A nanobody against the phosphatase domain of PNKP

Let us begin with a glutamate at the end of a helix, where it offers a charged hydrogen-bonding group beside a patch of hydrophobic side chains. It belongs to our target, a polynucleotide kinase PNKP phosphatase domain-containing protein from Enterobacterales. All the structures and binding outcomes you will meet come from a predictive model, and none from an assay.

Here is the target: MQKAIIFDLDGTLANIESRRAYLTNNPKDWEGFFQGIIHDKPNQPVITLYKIIANDKDHKMIIVSGRPDKYKNESIAWLKKHGISYDFLYMRKHGDRRADYLIKREILNGIIAEGIEVTLTIDDRNSVVQMWREHGITCLQCADGDF

And here is the starting nanobody: QVQLQESGGGLVQAGGSLRLSCAASGSSFIIYLMGWYRQAPGKEREFVAGIGIFGTTYYADSVKGRFTISRDNAKNTVYLQMNSLKPEDTAVYYCAVATVVSVRRSLFSESSLDYWGQGTQVTVSS

Modelled complex:
């Protein structure tokens, strides 16, 4: 059976602290928040773990992100800038306003349907961490993620 | 709503090749499964080949080694490269996709597919 490991992007591989100021506006400036993607600092401890695991040729490396796919090119550029190779990158369809855990659960169901075993996930957001664990998948929560 | 447009069918001599394409269009969808089915006159429609969003491929025994399925996720397009064609491959070929995956159904059973194309004729002359 093909095995895979799933990493989240925002708050996991990428440090989004510089972009949080856009979300303190009223109304929130989501456009500014996502346009700042290319300038995110790397979360180096998580990227180090990612790269060590990626040398394990037995696992597909899957990145699953709640970012709208209209920012896919910026996300790909950021990943390339920081030397992060992946087998698959999956993002929220632009205009899909469902909670992150629902988006990621849908993608997980697609992975399972192809007979791929997800052995480990790395994520930060509480609701998503709970969703992974409810599916019986070990999840390493890399930071506080009450948002 | 997803709309499917097949292309690439036609008439070819036995031993020849054809490449079928199917482009999916529509608003706000993820296509988890893409597949090809065929129906010869007087026969039930049958599974030919399928591909998941993560690249896993599936083939009917009758086409293994001769047909290759691939997909371009950026274009929402699935391709079927058909080599070493035989008269028995003559059929209307249908593209079908799933935008929802259910654990209660076989992966490429017809009931698992949400949207179907109109079909393209492939005729292999002896």
């Amino acid at each position: 059976m093909q095995k895979a490991i799933i990493f989240d992007l925002d708050g996991t591989l990428a440090n989004i602290e510089s972009r949080r100021a856009y979300l303190t506006n009223n109304p929130k400036d989501w456009e500014g928040f996502f346009q700042g993607i290319i300038h995110d600092k790397p979360n180096q401890p998580v990227i180090t773990l990612y790269k060590i695991i990626a040398n394990d040729k037995d696992h597909k490396m899957i990145i699953v992100s709640g970012r709208p796919d209209k920012y896919k090119n910026e996300s790909i550029a950021w990943l390339k800038k920081h030397g992060i190779s992946y087998d698959f990158l999956y993002m929220r369809k632009h205009g899909d306003r469902r909670a992150d855990y629902l988006i990621k659960r849908e993608i997980l169901n697609g992975i399972i349907a192809e007979g791929i075993e997800v052995t480990l996930t790395i994520d930060d957001r509480n609701s998503v961490v709970q969703m992974w664990r409810e599916h019986g998948i070990t999840c390493l929560q890399c930071a506080d993620g009450d948002f | 709503q997803v709309q499917l447009q097949e292309s690439g069918g036609g008439l070819v001599q036995a031993g020849g090749s054809l490449r079928l394409s199917c482009a999916a269009s529509g608003s706000s969808f993820i296509i988890y499964l893409m597949g090809w089915y065929r129906q010869a006159p007087g026969k039930e429609r049958e599974f030919v080949a399928g591909i998941g969003i993560f690249g896993t491929t599936y083939y009917a025994d009758s086409v293994k080694g001769r047909f290759t399925i691939s997909r371009d996720n950026a274009k929402n397009t699935v391709y079927l490269q058909m080599n070493s064609l035989k008269p028995e491959d003559t059929a209307v070929y249908y593209c079908a996709v799933a935008t929802v995956v259910s654990v209660r159904r076989s992966l490429f059973s017809e009931s698992s597919l949400d949207y179907w194309g109109q079909g393209t004729q492939v005729t292999v002359s002896s």

We number each chain sequentially, without an antibody numbering scheme. Our glutamate is Glu114, and its helix runs through Glu106, Gly110 and Ala113. At the start, the binder's CDR2 hydrogen-bonds to it through the backbone of Ile53, Phe54 and Thr56 and the side chain of Thr56. CDR1 lies against the earlier part of the helix, and Leu107 of CDR3 touches Ala113. Every substitution is in the binder, and each mutant is built on the best design so far.

We begin with Y32R and F54I. Tyr32, in CDR1, hydrogen-bonds to the target's Glu106 and rests against Gly110, while Phe54, in CDR2, sits among the target's Ile62, Phe88, Gly110, Ile111, Glu114 and Ile116. This binder should bind far less avidly than the starting design. The model cannot place it reliably, so we have no new contacts to inspect. Arginine might seem a natural partner for Glu106, but the pair removes two aromatic rings, and either loss could be responsible.

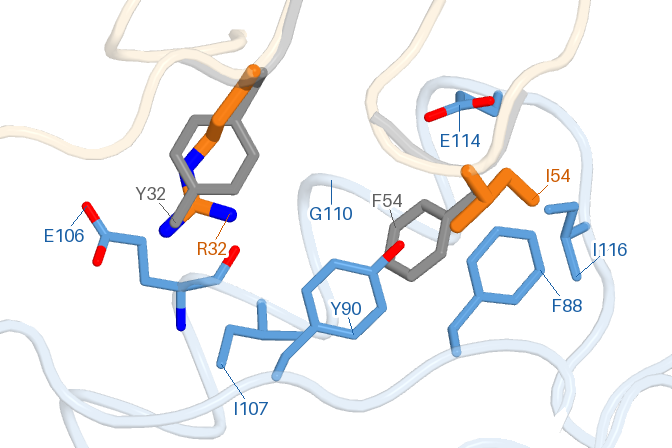
F54I and Y32R laid onto the earlier pose near Phe88, Glu106 and Glu114, with old side chains gray, new ones orange and target residues blue. These views use one predicted model apiece and draw its polar contacts as dashes; the discussion ignores those that don't recur across predictions.

Next come I30A and T56L. Ile30, in CDR1, touches the target's Lys93, and Thr56 hydrogen-bonds to Glu114. Predicted affinity is greatly diminished, and the pose is uncertain. Leucine has no hydroxyl to offer the carboxylate, which is a plausible cause, though trimming Ile30 may also matter.

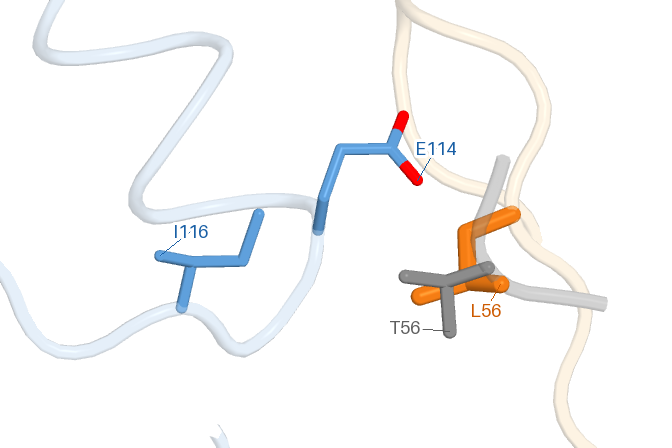
T56L beside the target's Glu114 and Ile116.

Now take G52R, at a CDR2 glycine that only grazes Glu114. Following this substitution, the binder is expected to bind much more weakly, and no dependable pose emerges. Opposite charges are evidently not enough. There may be no room for arginine here, or the loop may need glycine to hold its shape.

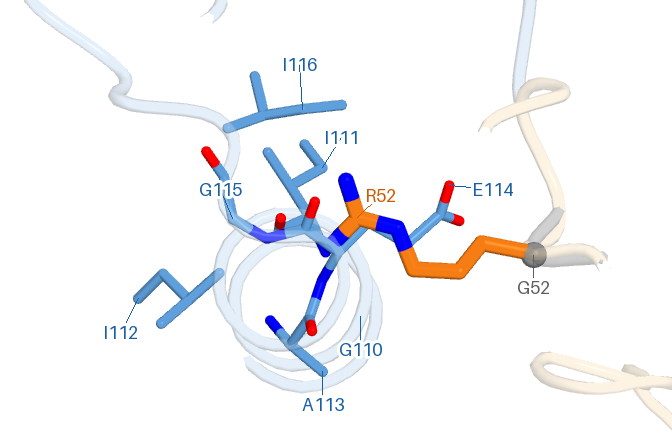
G52R laid onto the earlier pose, near target residues Gly110 through Ile116.

With F54L we change only the ring that sits among Phe88, Ile111 and their neighbors. Our model suggests that this hinders recognition of the target, and it leaves the binder's placement in doubt. Leucine is hydrophobic too, so the likely loss is the broad, flat shape of the ring.

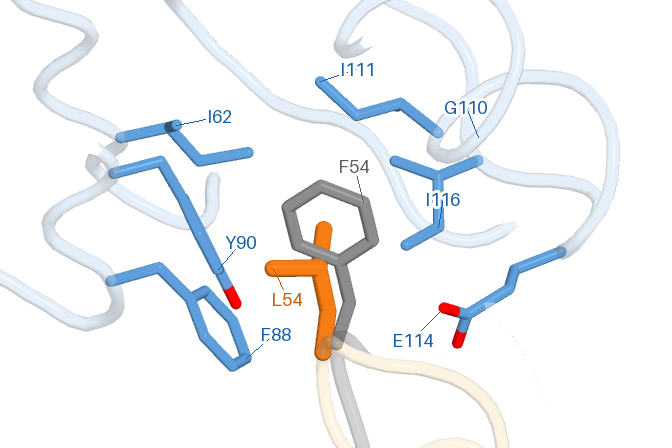
F54L laid onto the earlier pose, among the target's Ile62, Phe88, Ile111 and Ile116.

Consider Y32F with I53L. The first removes the hydroxyl from the tyrosine that bonds to Glu106, and the second reshapes a CDR2 side chain resting on the target's Tyr90. Predicted binding improves, and this becomes the best design so far. Phe32 gives up the hydrogen bond but stays against Glu106 and Gly110 and adds the target's Ile107. Leu53 moves over to Phe88 and keeps its backbone bond to Glu114. Better hydrophobic fit may explain the gain, but we cannot divide the credit.

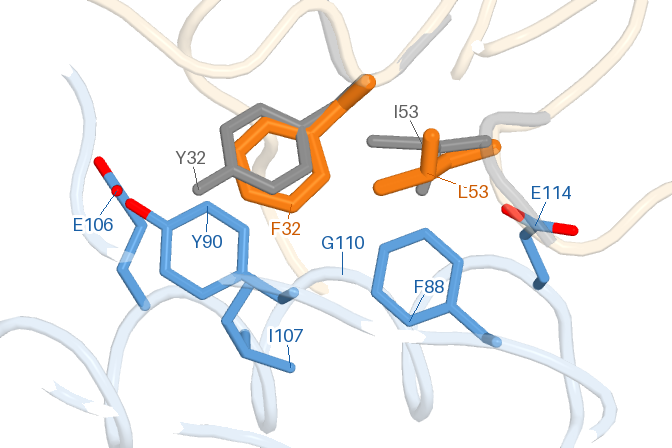
Y32F and I53L with the target's Phe88, Tyr90, Glu106, Ile107 and Gly110.

On that design we try F32H and Y58H. Phe32 lies on Glu106, Ile107 and Gly110, while Tyr58, in CDR2, merely brushes Ala113 and Glu114. The mutant should bind about as avidly as the best design so far, which we keep. His32 restores a hydrogen bond to Glu106 but lets go of Ile107 and Gly110, and His58 finds no lasting partner. A polar contact may be making up for lost packing.

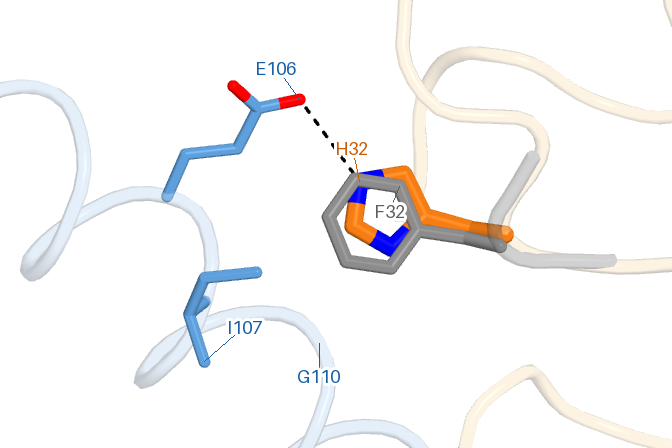
F32H facing the target's Glu106, Ile107 and Gly110.

Now we look at F54I by itself. In this design the ring touches the target's Ile62, Phe88, Ile107, Gly110, Ile111 and Glu114. Computed affinity falls. Ile54 keeps the backbone bond to Glu114 and reaches Phe88 and Ile116, but no longer packs along the helix, and a new contact between the binder's Ile30 and Glu106 does not make up the difference. Because Gly110 has no side chain, it probably leaves a flat stretch that a ring covers better than a branched chain does.

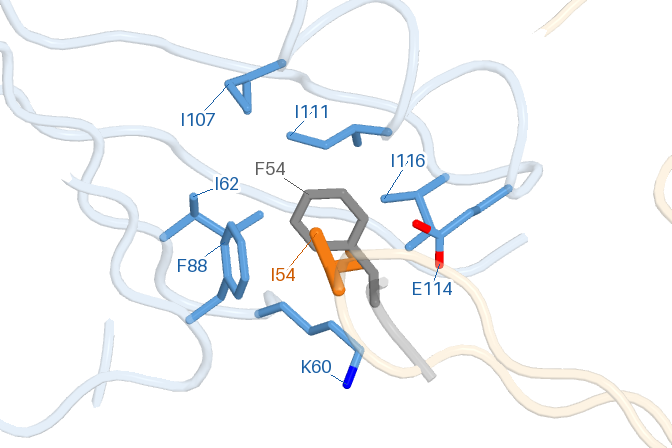
F54I among the target's Ile62, Phe88, Ile107, Ile111 and Ile116.

The next mutant combines L53I and Y58F. Leu53 rests on Phe88, and Tyr58 is at the fringe of Ala113 and Glu114. After these substitutions, the binder is predicted to bind more weakly. Ile53 returns to Tyr90, and Phe58 makes no stable contact. That hints at a preference for leucine at 53 in this pose, although the lost hydroxyl at 58 could contribute.

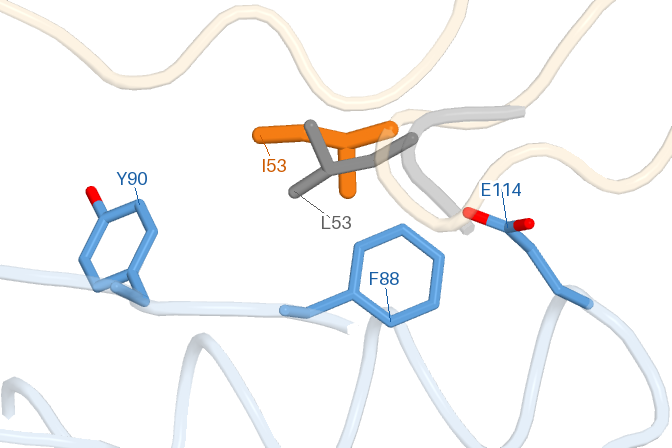
L53I beside the target's Phe88, Tyr90 and Glu114.

We move to CDR3 for S102I, where the serine has no consistent contact with the target. The model suggests that this severely hinders recognition. Ile102 makes no lasting contact either, but its neighbors suffer: Val101 leaves the target's Ala113, and Val103 leaves Ile112. Perhaps the larger, branched side chain changes how the loop lies, so that the effect is indirect.

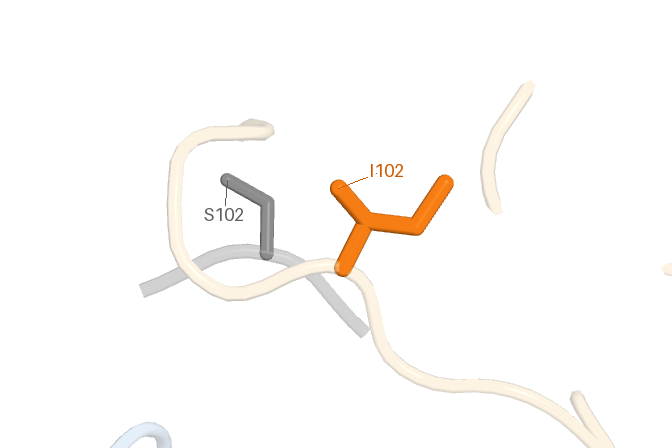
S102I, with no target residue close enough to be drawn.

What about L53N with Y58N? These replace the leucine on Phe88 and the tyrosine skimming Ala113 and Glu114. Modelled binding deteriorates sharply, with no trustworthy pose. A small polar amide is probably a poor partner for Phe88, though shrinking position 58 may share the blame.

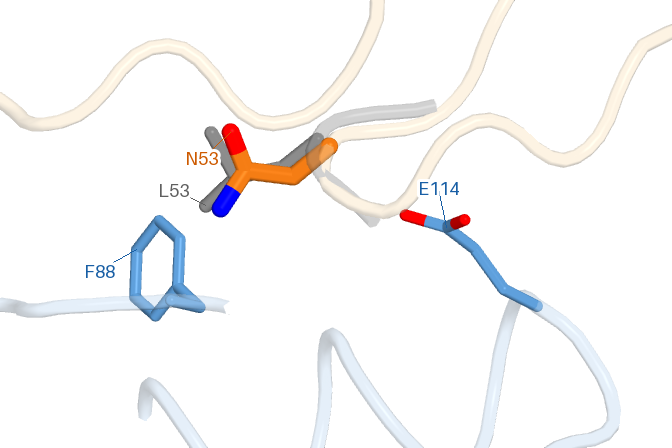
L53N laid onto the earlier pose, near the target's Phe88 and Glu114.

Then we have F32W with F54L, enlarging the ring on Glu106, Ile107 and Gly110 and replacing the one between Phe88 and the helix. This binder should bind far less avidly than the best design so far, and its position is unresolved. F54L was already unfavorable alone in the starting design, so we cannot tell how much tryptophan adds to the problem.

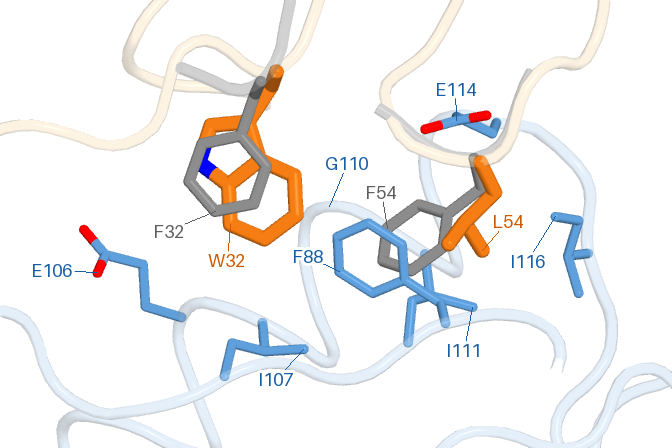
F54L and F32W with the target's Phe88, Glu106, Ile107, Gly110 and Ile111.

S28G and F54V come next. Ser28, in CDR1, lightly touches the target's Lys93 and His94, and Phe54 still spans Phe88 and the helix. Predicted affinity is much reduced, again without a reliable pose. Valine likely covers too little of the patch, and glycine may also loosen CDR1.

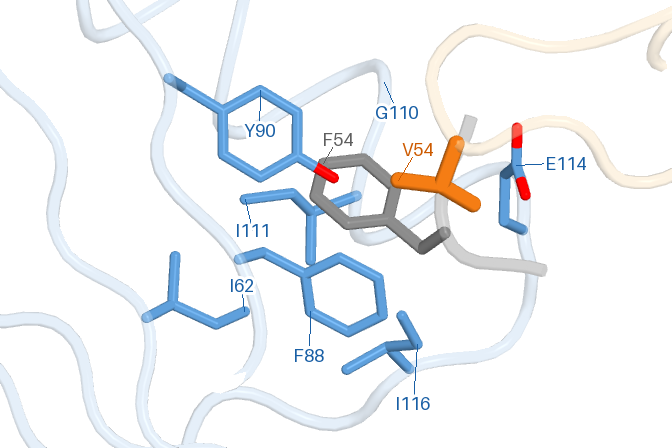
F54V among the target's Ile62, Phe88, Gly110, Ile111 and Glu114.

Now consider F54Y with Y58F, which adds a hydroxyl to the ring against Phe88 and the helix and removes one from the ring brushing Ala113 and Glu114. With this pair, the binder is expected to bind more strongly, and we carry both forward. The pose shifts. Tyr54 holds Gly110, Ile111 and Glu114, but trades Ile62, Phe88 and Ile107 for Tyr90, while Phe58 now packs against Glu114. Elsewhere, the binder's Ile30 moves from Tyr90 to Glu106, Phe32 gains Asn109, and Leu33 gains Ala113, as Leu53 leaves Phe88 and Val101 leaves Ala113. The gain may come from this reseating along the helix. Neither substitution was tried alone, and we find no hydrogen bond from the new hydroxyl to the target.

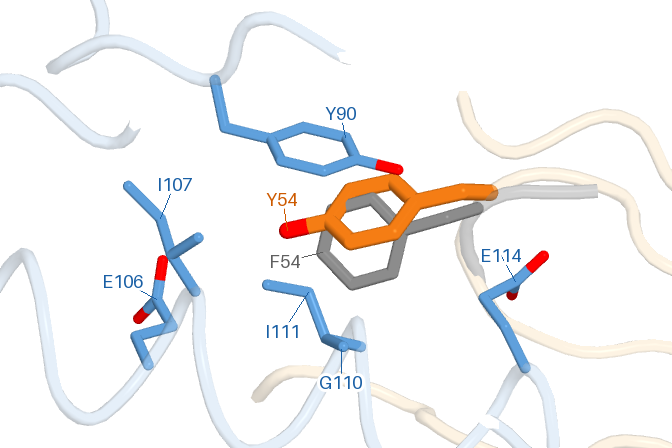
F54Y, with the old binder laid onto the new pose, beside the target's Tyr90, Gly110, Ile111 and Glu114.

From there we try Y54I, replacing the ring that lies on Tyr90, Gly110, Ile111 and Glu114. Our model suggests that this greatly impairs recognition, and it cannot settle on a pose. The shifted interface seems to depend on a ring here too.

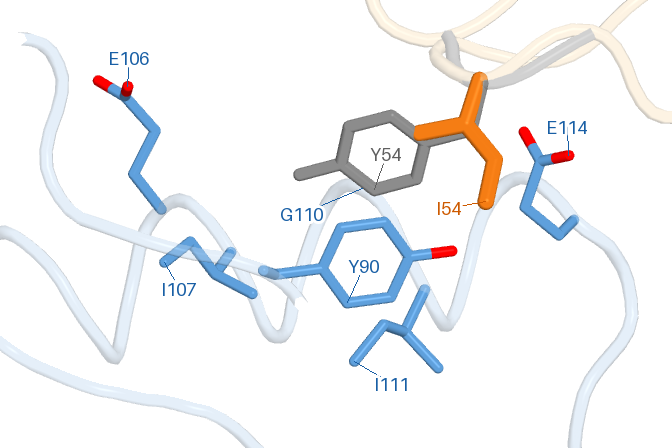
Y54I laid onto the earlier pose, near the target's Tyr90, Gly110, Ile111 and Glu114.

Another mutant pairs Y54K, at that same ring, with S102W, at the serine that now just reaches the target's Ile112. Predicted binding worsens by a wide margin. Lys54 touches only Glu114, keeping its backbone bond but forming no salt bridge. Trp102 reaches the target's His135 and the binder's Val103 gains Ile137, but CDR2 loosens: Leu53 leaves Gly110, Phe58 leaves Glu114, and Gly55 loses its backbone bond to that glutamate. The missing ring is a likely cause, although tryptophan could be displacing the binder as well.

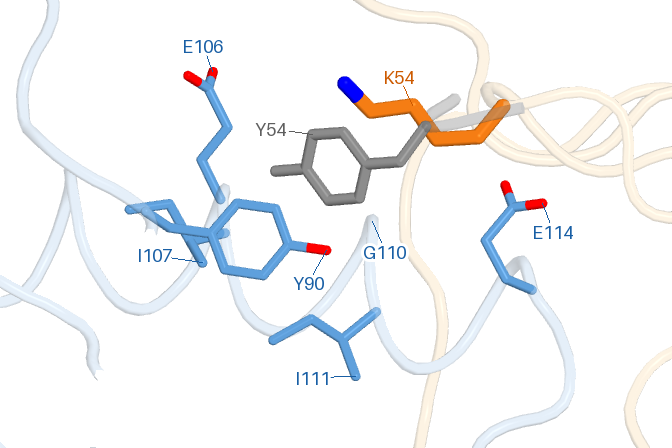
Y54K near the target's Tyr90, Gly110, Ile111 and Glu114.

We turn to V103Y, at the CDR3 valine resting on Ile112. This binder should bind more avidly than the best design so far, and we keep it. Tyr103 stays on Ile112, extends to Glu117, and hydrogen-bonds to the target's backbone at Ile116 and Val118, while the binder's Leu107 loses its contact with Gly115. Here the credit belongs to one substitution. The ring probably preserves the hydrophobic contact while carrying a hydroxyl out to the loop beyond the helix.

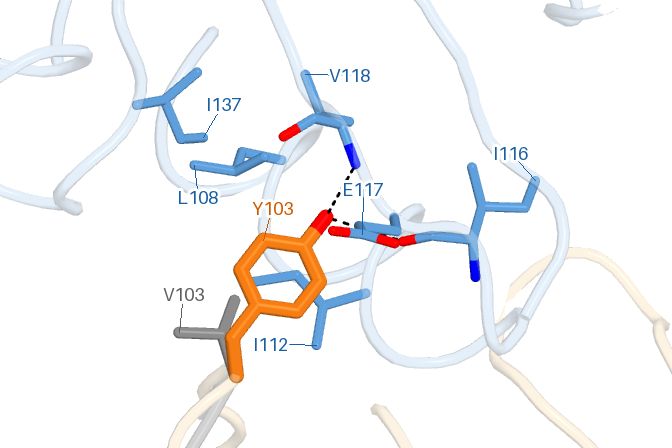
V103Y with the target's Ile112, Ile116, Glu117 and Val118.

That gives us the best design overall, carrying Y32F, I53L, F54Y, Y58F and V103Y. It is predicted to bind far better than the start, and the model is confident of its interface.

Here is its sequence: QVQLQESGGGLVQAGGSLRLSCAASGSSFIIFLMGWYRQAPGKEREFVAGIGLYGTTFYADSVKGRFTISRDNAKNTVYLQMNSLKPEDTAVYYCAVATVVSYRRSLFSESSLDYWGQGTQVTVSS

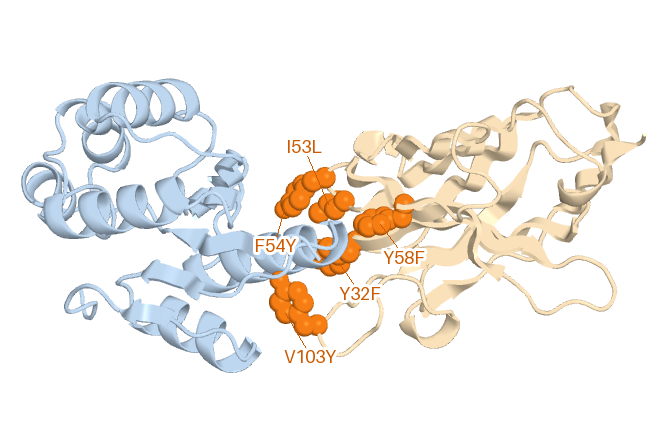
The final complex, with the target pale blue, the binder pale orange and the side chains that differ from the start as orange spheres.

So what does this target want? The predictions favor a CDR2 that holds Glu114 through backbone hydrogen bonds from positions 53 to 56, with the threonine hydroxyl at 56 and glycine at 52 preserved. They favor an aromatic ring at 54 over the target's Gly110 and Ile111, flanked in the best design by leucine at 53 and phenylalanine at 58. At 32 they favor a modest ring against Glu106, with no need for a hydrogen bond. In CDR3 they favor keeping serine at 102 and placing tyrosine at 103, where it can cover Ile112 and bond to the loop backbone.

They argue against aliphatic side chains at 54 and against bulk at 52 or 102. And although this site is rich in glutamates, no mutant that adds arginine or lysine is predicted to benefit. What the model appears to reward is a close fit along the helix and well-placed neutral hydrogen-bond donors.